Designing a minibinder for an odorant binding protein

A helical protein surface that mixes greasy side chains with polar and charged ones poses a chemical problem: a binder must cover the first kind without stranding the others away from water. Our target, an odorant binding protein from Ditrysia, presents such a site, with leucine, valine and methionines among serines, threonines and lysines.

Target sequence: MTRQQLKNSGKLMKKSCMPKNDVTEDDVGQIEQGKFLENRNVMCYIACIYTMTQVVKNNKLSYDAVIKQVDVMFPAEMRDAVKAAATYCKDVAKKYKDLCEASYWTAKCMYDFDAVNFVFP

Starting 63-residue minibinder: SEEFEKYALFIYEILKKIVREEPEKYDEKKIREDFYEALGIDQDSDDEIAQRLHRELVEILNQ

Predicted structure:
């Protein structure tokens, strides 16, 4: 819920999701700054993060779960902006059967919508 | 506090998933280290919520 807690939770998830998806810090360390490599391992890393944060239900991104988890995962001052980005991008995942692709393009949509409030480990 | 417990449960669910997937990488000490670091509390903290959730995480290793 604090910015430090946001950093701490990100470190824990990266420790698991990076080796699981065979990615390095060079591959994923600048997603928050808009570096979205079109690489399947990077896409599955993003899906791994979303899975860890409990926004994946039945192997699909769940908009309702995203909105619920924003109140858990973000400082109060960021929540309205994060929810607005999620709402704007809610239909992106419907274009993809594959969770890795759905996760990648949804995250990129949210970055493109509001880069200033986009946070990703 | 209620905010800390909510965050602690969030971290608990993440670490529970990690431990279930790779139990061979964890023991009681490693779970405590990763859990308390993620909570942002001292390793020797006597926080009751953290102690309870740490015990529950360790029980996963026995399953």
């Amino acid at each position: 819920m604090t910015r430090q807690q946001l950093k701490n939770s990100g470190k824990l998830m990266k420790k698991s999701c990076m080796p699981k998806n065979d990615v390095t810090e060079d591959d994923v360390g600048q997603i928050e700054q808009g570096k979205f490599l079109e690489n399947r391992n990077v896409m599955c890393y993003i899906a791994c993060i979303y899975t860890m944060t409990q926004v994946v239900k039945n192997n699909k991104l769940s908009y309702d779960a995203v909105i619920k988890q924003v109140d858990v995962m973000f400082p109060a001052e960021m929540r309205d902006a994060v929810k607005a980005a999620a709402t704007y991008c809610k239909d992106v995942a419907k274009k993809y059967k594959d969770l890795c692709e759905a996760s990648y393009w949804t995250a990129k949509c949210m970055y493109d919508f509001d880069a200033v409030n986009f946070v990703f480990p | 506090s209620e905010e800390f417990e909510k965050y602690a449960l969030f971290i608990y669910e993440i670490l529970k998933k990690i431990v279930r997937e790779e139990p061979e990488k964890y023991d009681e000490k490693k779970i405590r280290e990763d859990f308390y670091e993620a909570l942002g509390i001292d390793q020797d903290s006597d926080d009751e919520i953290a102690q309870r959730l740490h015990r529950e995480l360790v029980e996963i290793l026995n399953q």

All structures and binding effects here are computed, not measured, and may be mistaken. Each mutant is made from the best design so far, called the parent sequence, and compared with it.

Q: Binder Lys30 sits near the like-charged target Lys15, and binder Ala38 rests against target Leu12. Hypothetically, would K30L with A38H make binding worse or better?

A: Far worse, by prediction. Leu30 makes no lasting contact, His38 still meets Leu12, and binder Glu37 loses its salt bridge to target Lys11. Histidine may be too bulky here, outweighing any relief from repulsion.

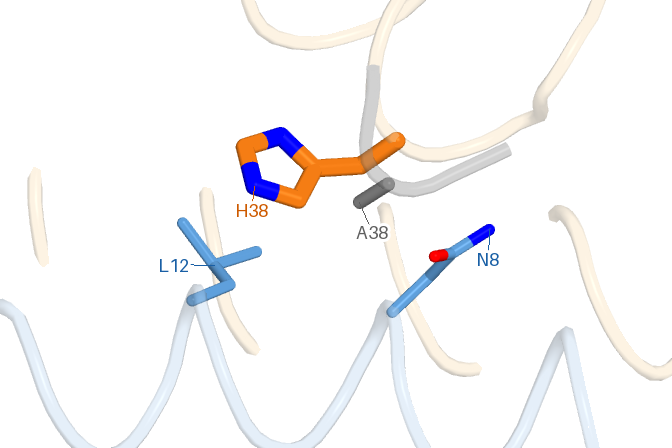
A38H beside target Asn8 and Leu12, with the old side chain gray, the new one orange and target residues blue. In every panel, a dashed line is a polar contact in that particular model; the description keeps to bonds found in a majority of the models.

Q: In the binder's first helix, Ile14 touches target Leu12, Met13 and Met52, while Ile18 touches target Leu12, Ser16 and Met52. Is the I14F, I18M mutant a stronger binder than the parent sequence?

A: No, it is predicted to be much weaker. Phe14 adds Ser16, but Met18 keeps only Met52. The ring may crowd its neighbour out of their shared patch.

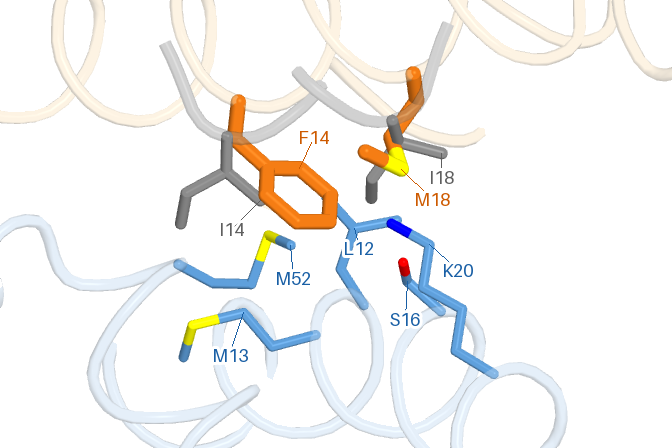
I14F and I18M with target Leu12, Met13, Ser16, Lys20 and Met52.

Q: Binder Leu15 grazes target Leu12, which binder Ile18 also contacts. Claim: L15F with I18F improves binding. Agree or disagree?

A: Disagree; predicted binding is about equal, so the parent sequence stays. Phe15 settles against Leu12 and Phe18 keeps isoleucine's partners, but the salt bridges to target Lys11 and Lys15 disappear. Gains and losses may cancel.

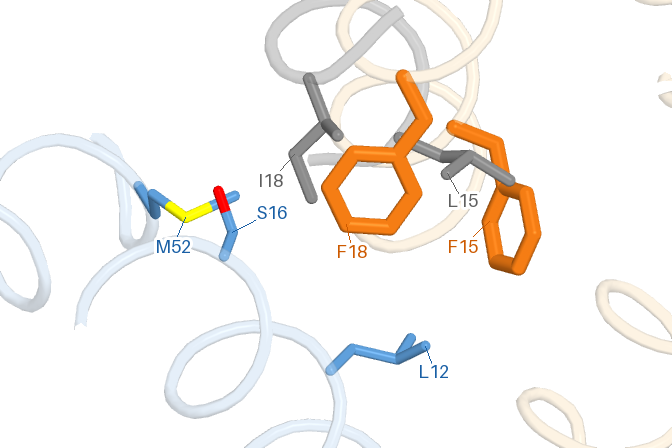
L15F and I18F with target Leu12, Ser16 and Met52.

Q: Binder Lys6 brushes target Val72, and binder Ile11 lies against target Ser9. Would K6R with I11V weaken or strengthen binding?

A: Neither, in the model, and they are not kept. Arg6 finds no stable partner and Val11 only skims target Leu12. Binder Tyr7 picks up Ser9, perhaps compensating.

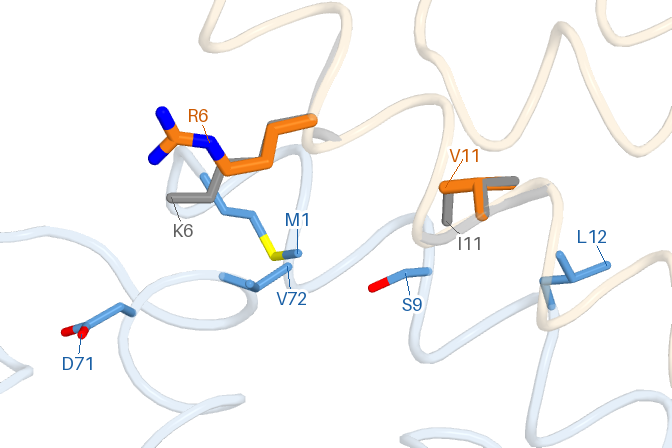
K6R and I11V with target Ser9, Leu12 and Val72.

Q: Binder Phe10 covers target Thr53, Val72 and Met73, and binder Ala38 meets target Leu12. Does the F10L, A38K mutant bind more strongly?

A: No, computed binding is far weaker. The binder cannot be placed reliably, so contacts offer no explanation. Losing the ring or bringing a charge against leucine could each be costly.

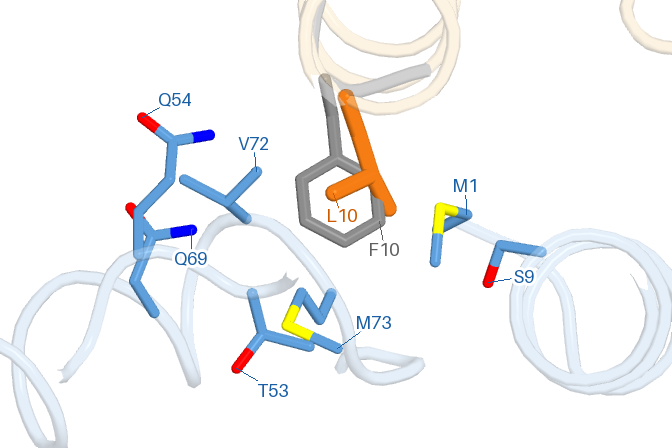
F10L with target Thr53, Val72 and Met73.

Q: F10I replaces that same ring, and E37A removes the binder glutamate paired with target Lys11. Claim: this mutant binds better. Agree or disagree?

A: Disagree; it is expected to bind worse. Ile10 touches target Met1 and Val72 but gives up Thr53 and Met73, and Ala37 only grazes target Asn8. Binder Ile14 also loses target Met52. Isoleucine probably spans this patch less well than a ring.

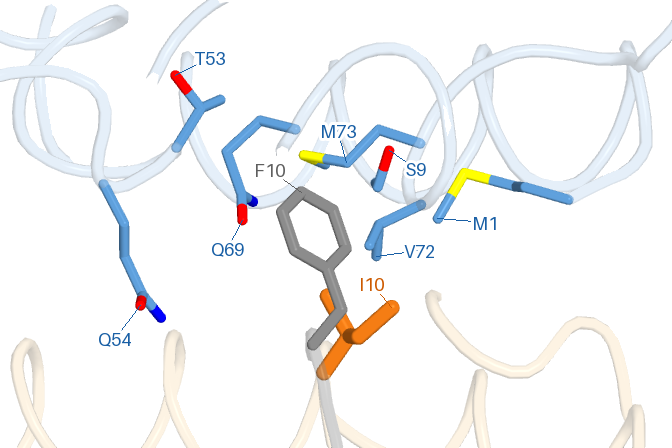
F10I with target Met1, Thr53, Val72 and Met73.

Q: Binder Phe10 lies on target Thr53, Val72 and Met73, and binder Lys17 leans on target Met52. Would F10Y with K17R make binding worse or better?

A: Better, by prediction, and this becomes the parent sequence. Both keep their old partners, while Tyr10 adds target Met1 and Arg17 adds target Thr51. Binder Glu22 gains a hydrogen bond to target Ser16. Similar chemistry with longer reach may help, though neither replacement can be credited alone.

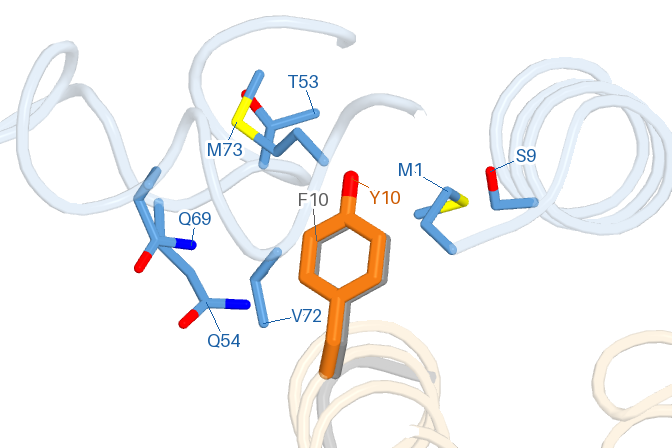
F10Y with target Met1, Thr53, Val72 and Met73.

Q: Binder Arg17 now touches target Thr51 and Met52, beside binder Ile18 on target Leu12, Ser16 and Met52. Is the R17K, I18Q mutant stronger than the new parent sequence?

A: No, it is modelled as weaker. Lys17 keeps only Thr51, and binder Glu22 loses its hydrogen bond. Gln18 hydrogen-bonds to the Leu12 backbone and still meets Ser16 and Met52, but that may not repay stripping water from an amide.

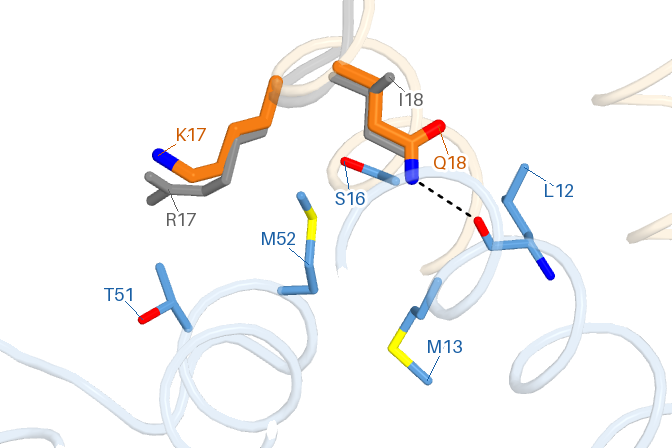
R17K and I18Q with target Leu12, Ser16, Thr51 and Met52.

Q: Binder Ile14 contacts target Leu12, Met13 and Met52, and binder Glu21 forms a salt bridge with target Lys20. Claim: I14V with E21Q binds better. Agree or disagree?

A: Disagree; predicted binding is worse. The shorter Val14 misses Met13, and neutral Gln21 offers Lys20 only a hydrogen bond. Looser packing and lost charge attraction could both contribute.

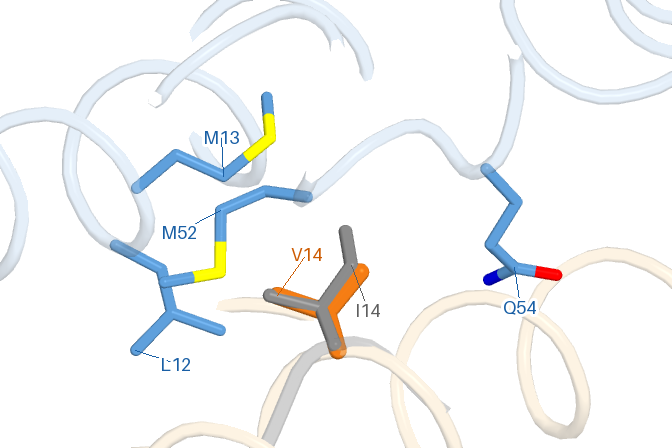
I14V with target Leu12, Met13 and Met52.

Q: Binder Leu15 sits at the edge of target Leu12, while binder Ile18 spans target Leu12, Ser16 and Met52. Would L15V with I18V hurt or help binding?

A: The pair is predicted to hurt. Val15 remains marginal and Val18 retains only Met52. Valine seems too short to bridge the patch from position 18.

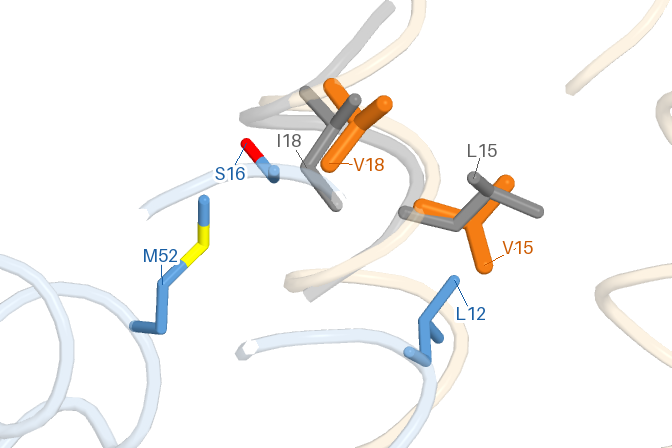
L15V and I18V with target Leu12, Ser16 and Met52.

Q: Binder Tyr10 reaches target Met1, Thr53, Val72 and Met73, and binder Arg17 reaches target Thr51 and Met52. Is the Y10I, R17Q mutant a stronger binder?

A: No, far weaker in the model. Ile10 holds only Val72 and Met73, Gln17 scarcely reaches arginine's partners, and binder Glu22 releases target Ser16. Less coverage at both positions is the likely cost.

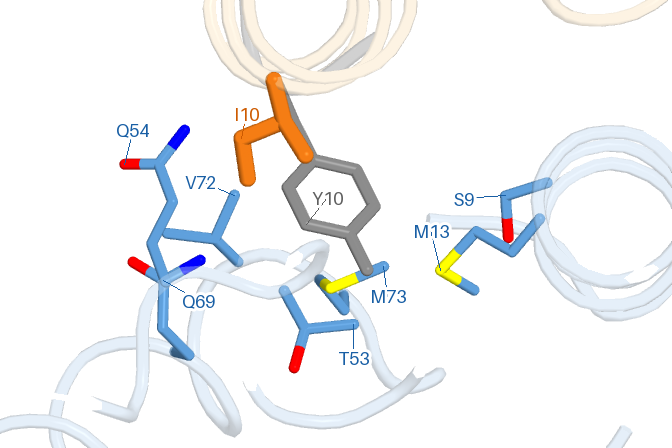
Y10I with target Thr53, Val72 and Met73.

Q: Binder Ile11 touches target Ser9, and binder Ala38, on the second helix, touches target Leu12. Claim: I11S with A38L improves on the parent sequence. Agree or disagree?

A: Disagree; computed binding is worse. Ser11 has no lasting contact, while Leu38 takes up both Ser9 and Leu12. Despite new contacts elsewhere, binder Ile14 loses Leu12, suggesting that the larger side chain at 38 disturbs the first helix's fit.

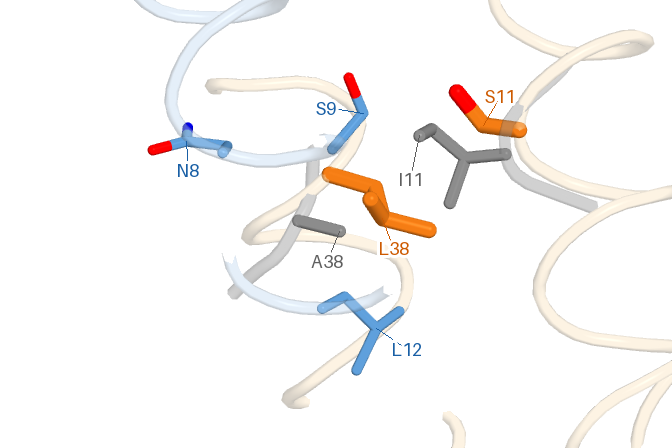
I11S and A38L with target Asn8, Ser9 and Leu12.

Q: Binder Leu15 only skims target Leu12, and Ile49, in the binder's third helix, has no regular target partner. Would L15M with I49L make binding worse or better?

A: Better, by prediction, and both replacements join the parent sequence. Met15 nestles against Leu12, and binder Glu22 gains a salt bridge to target Lys20. Methionine's flexible reach may help, although Leu49, still off the interface, could act through the binder's fold.

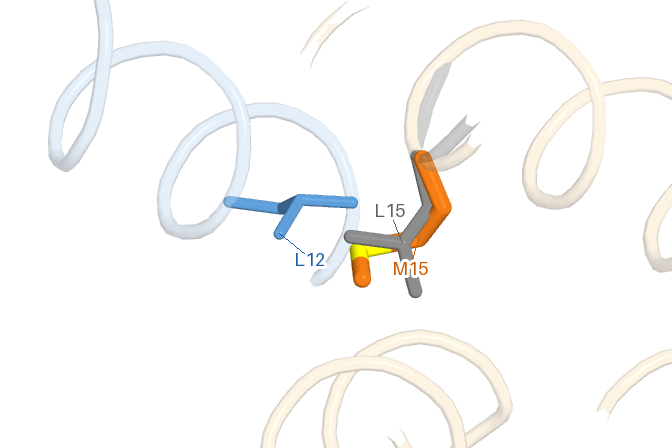
L15M with target Leu12.

Q: Binder Tyr7 lies against target Met1 and Gln5 and hydrogen-bonds to the Gln5 backbone, while binder Ala38 meets target Leu12. Does the Y7L, A38G mutant bind more strongly?

A: No, it is expected to be much weaker. Leu7 keeps both neighbours but loses the hydrogen bond. Gly38 leaves Leu12 and merely brushes target Gln5, Asn8 and Ser9. Both losses may matter, and glycine may also loosen the helix.

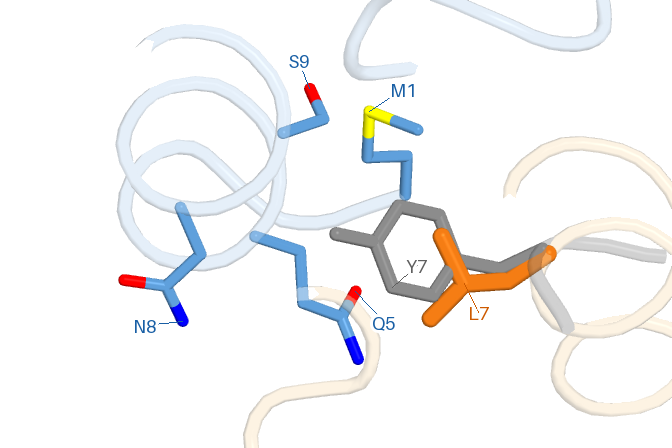
Y7L with target Met1, Gln5, Asn8 and Ser9.

Q: Binder Tyr10 covers target Met1, Thr53, Val72 and Met73, and binder Glu21 pairs with target Lys20. Claim: Y10H with E21D binds better. Agree or disagree?

A: Disagree; modelled binding is worse. His10 loses Met1 and Thr53. Asp21 keeps its bridge to Lys20, though binder Glu22 does not. A smaller, more polar ring probably suits this largely greasy patch less well.

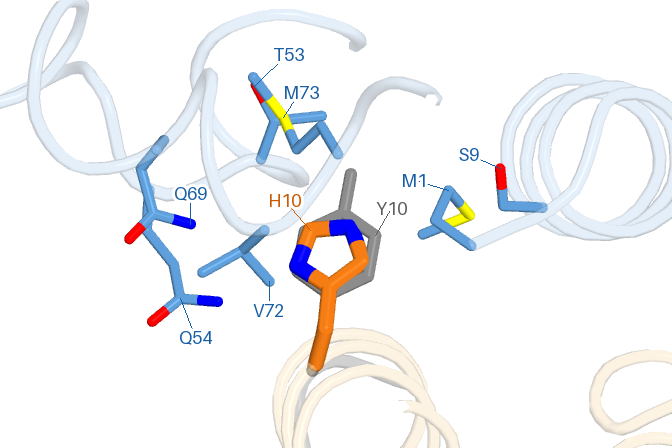
Y10H with target Met1, Thr53, Val72 and Met73.

Q: Binder Ile18 sits on target Leu12, Ser16 and Met52, and binder Asp34 lies against target Lys15 in a salt bridge. Would I18M with D34K weaken or strengthen binding?

A: Predicted binding weakens greatly. Met18 keeps the same partners, but Lys34 puts a positive charge beside Lys15. Binder Met15 and Glu22 also lose their target contacts. Repulsion is a plausible cause, although the methionine may share the blame.

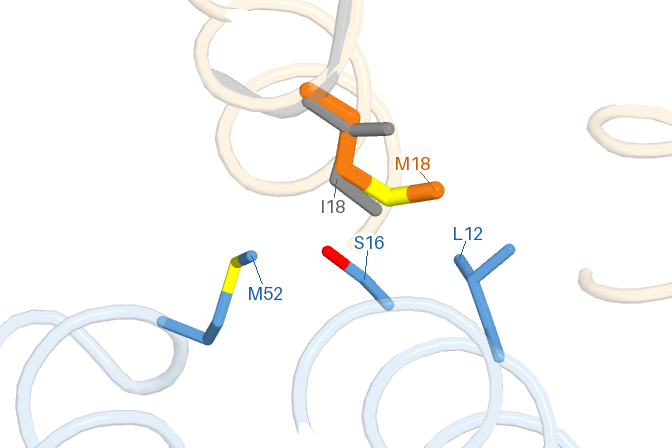
I18M with target Leu12, Ser16 and Met52.

Q: Binder Glu21 and Glu37 pair with target Lys20 and Lys11, respectively. Is the E21D, E37D mutant stronger than the parent sequence?

A: No, it is predicted to be about equivalent and is not kept. Asp21 still pairs with Lys20, while binder Glu22 lets go of it, and Asp37 leaves Lys11 to graze target Asn8. The lost bridges seem to contribute little, perhaps because water competes for them.

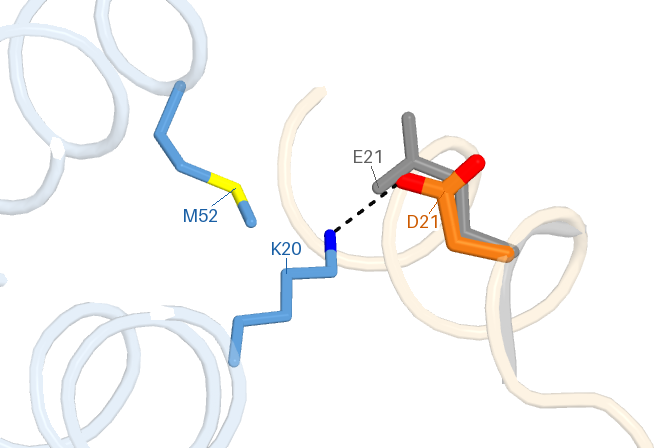
E21D with target Lys20 and Met52.

Q: Binder Met15 and Ile18 share target Leu12, with Ile18 also on target Ser16 and Met52. Claim: M15W with I18K binds better. Agree or disagree?

A: Disagree; computed binding is far worse. No dependable bound arrangement emerges, so contacts cannot say why. A bulky ring and a charge may be too much for this nonpolar patch.

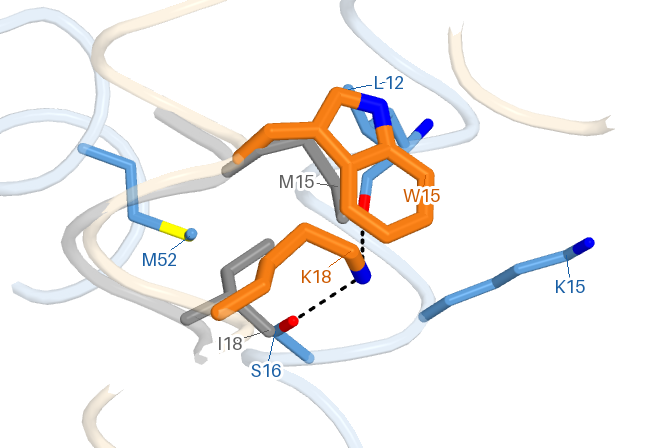
M15W and I18K with target Leu12, Lys15, Ser16 and Met52.

The best design overall carries F10Y, L15M, K17R and I49L. It is predicted to bind far better than the start, with a confidently modelled interface.

Final sequence: SEEFEKYALYIYEIMKRIVREEPEKYDEKKIREDFYEALGIDQDSDDELAQRLHRELVEILNQ

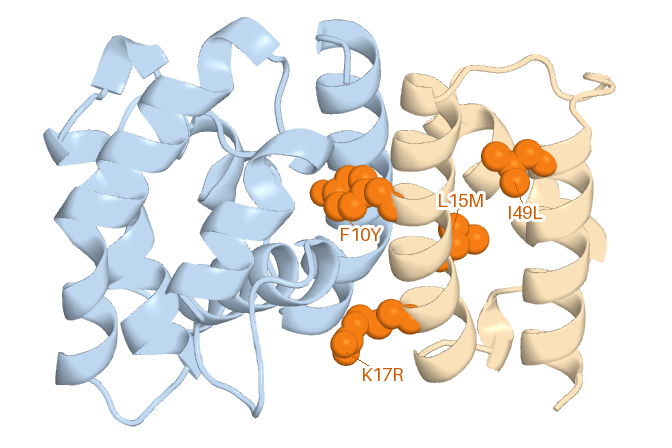
The final complex, with the target pale blue, the binder pale orange and side chains that differ from the start as orange spheres.

What does this target want? Since replacements came in pairs, preferences at single positions are inferences. The predictions favor an interface carried by the binder's first helix: Tyr7 bonding to the target Gln5 backbone, and a large aromatic at position 10 over target Thr53, Val72 and Met73. Around target Leu12 and Met52, they favor nonpolar binder residues Ile14, Met15 and Ile18, flanked by a long Arg17, though phenylalanines at 15 and 18 together appear tolerable. At the edges, they favor a small Ala38 on the binder and acids at 21 and 34 facing target Lys20 and Lys15, while the bridge to target Lys11 looks dispensable.

The predictions argue against aliphatic residues or histidine at binder position 10, valine at 14 or 18, polar or charged side chains at 18, either bulk or glycine at 38, and a positive charge at 34.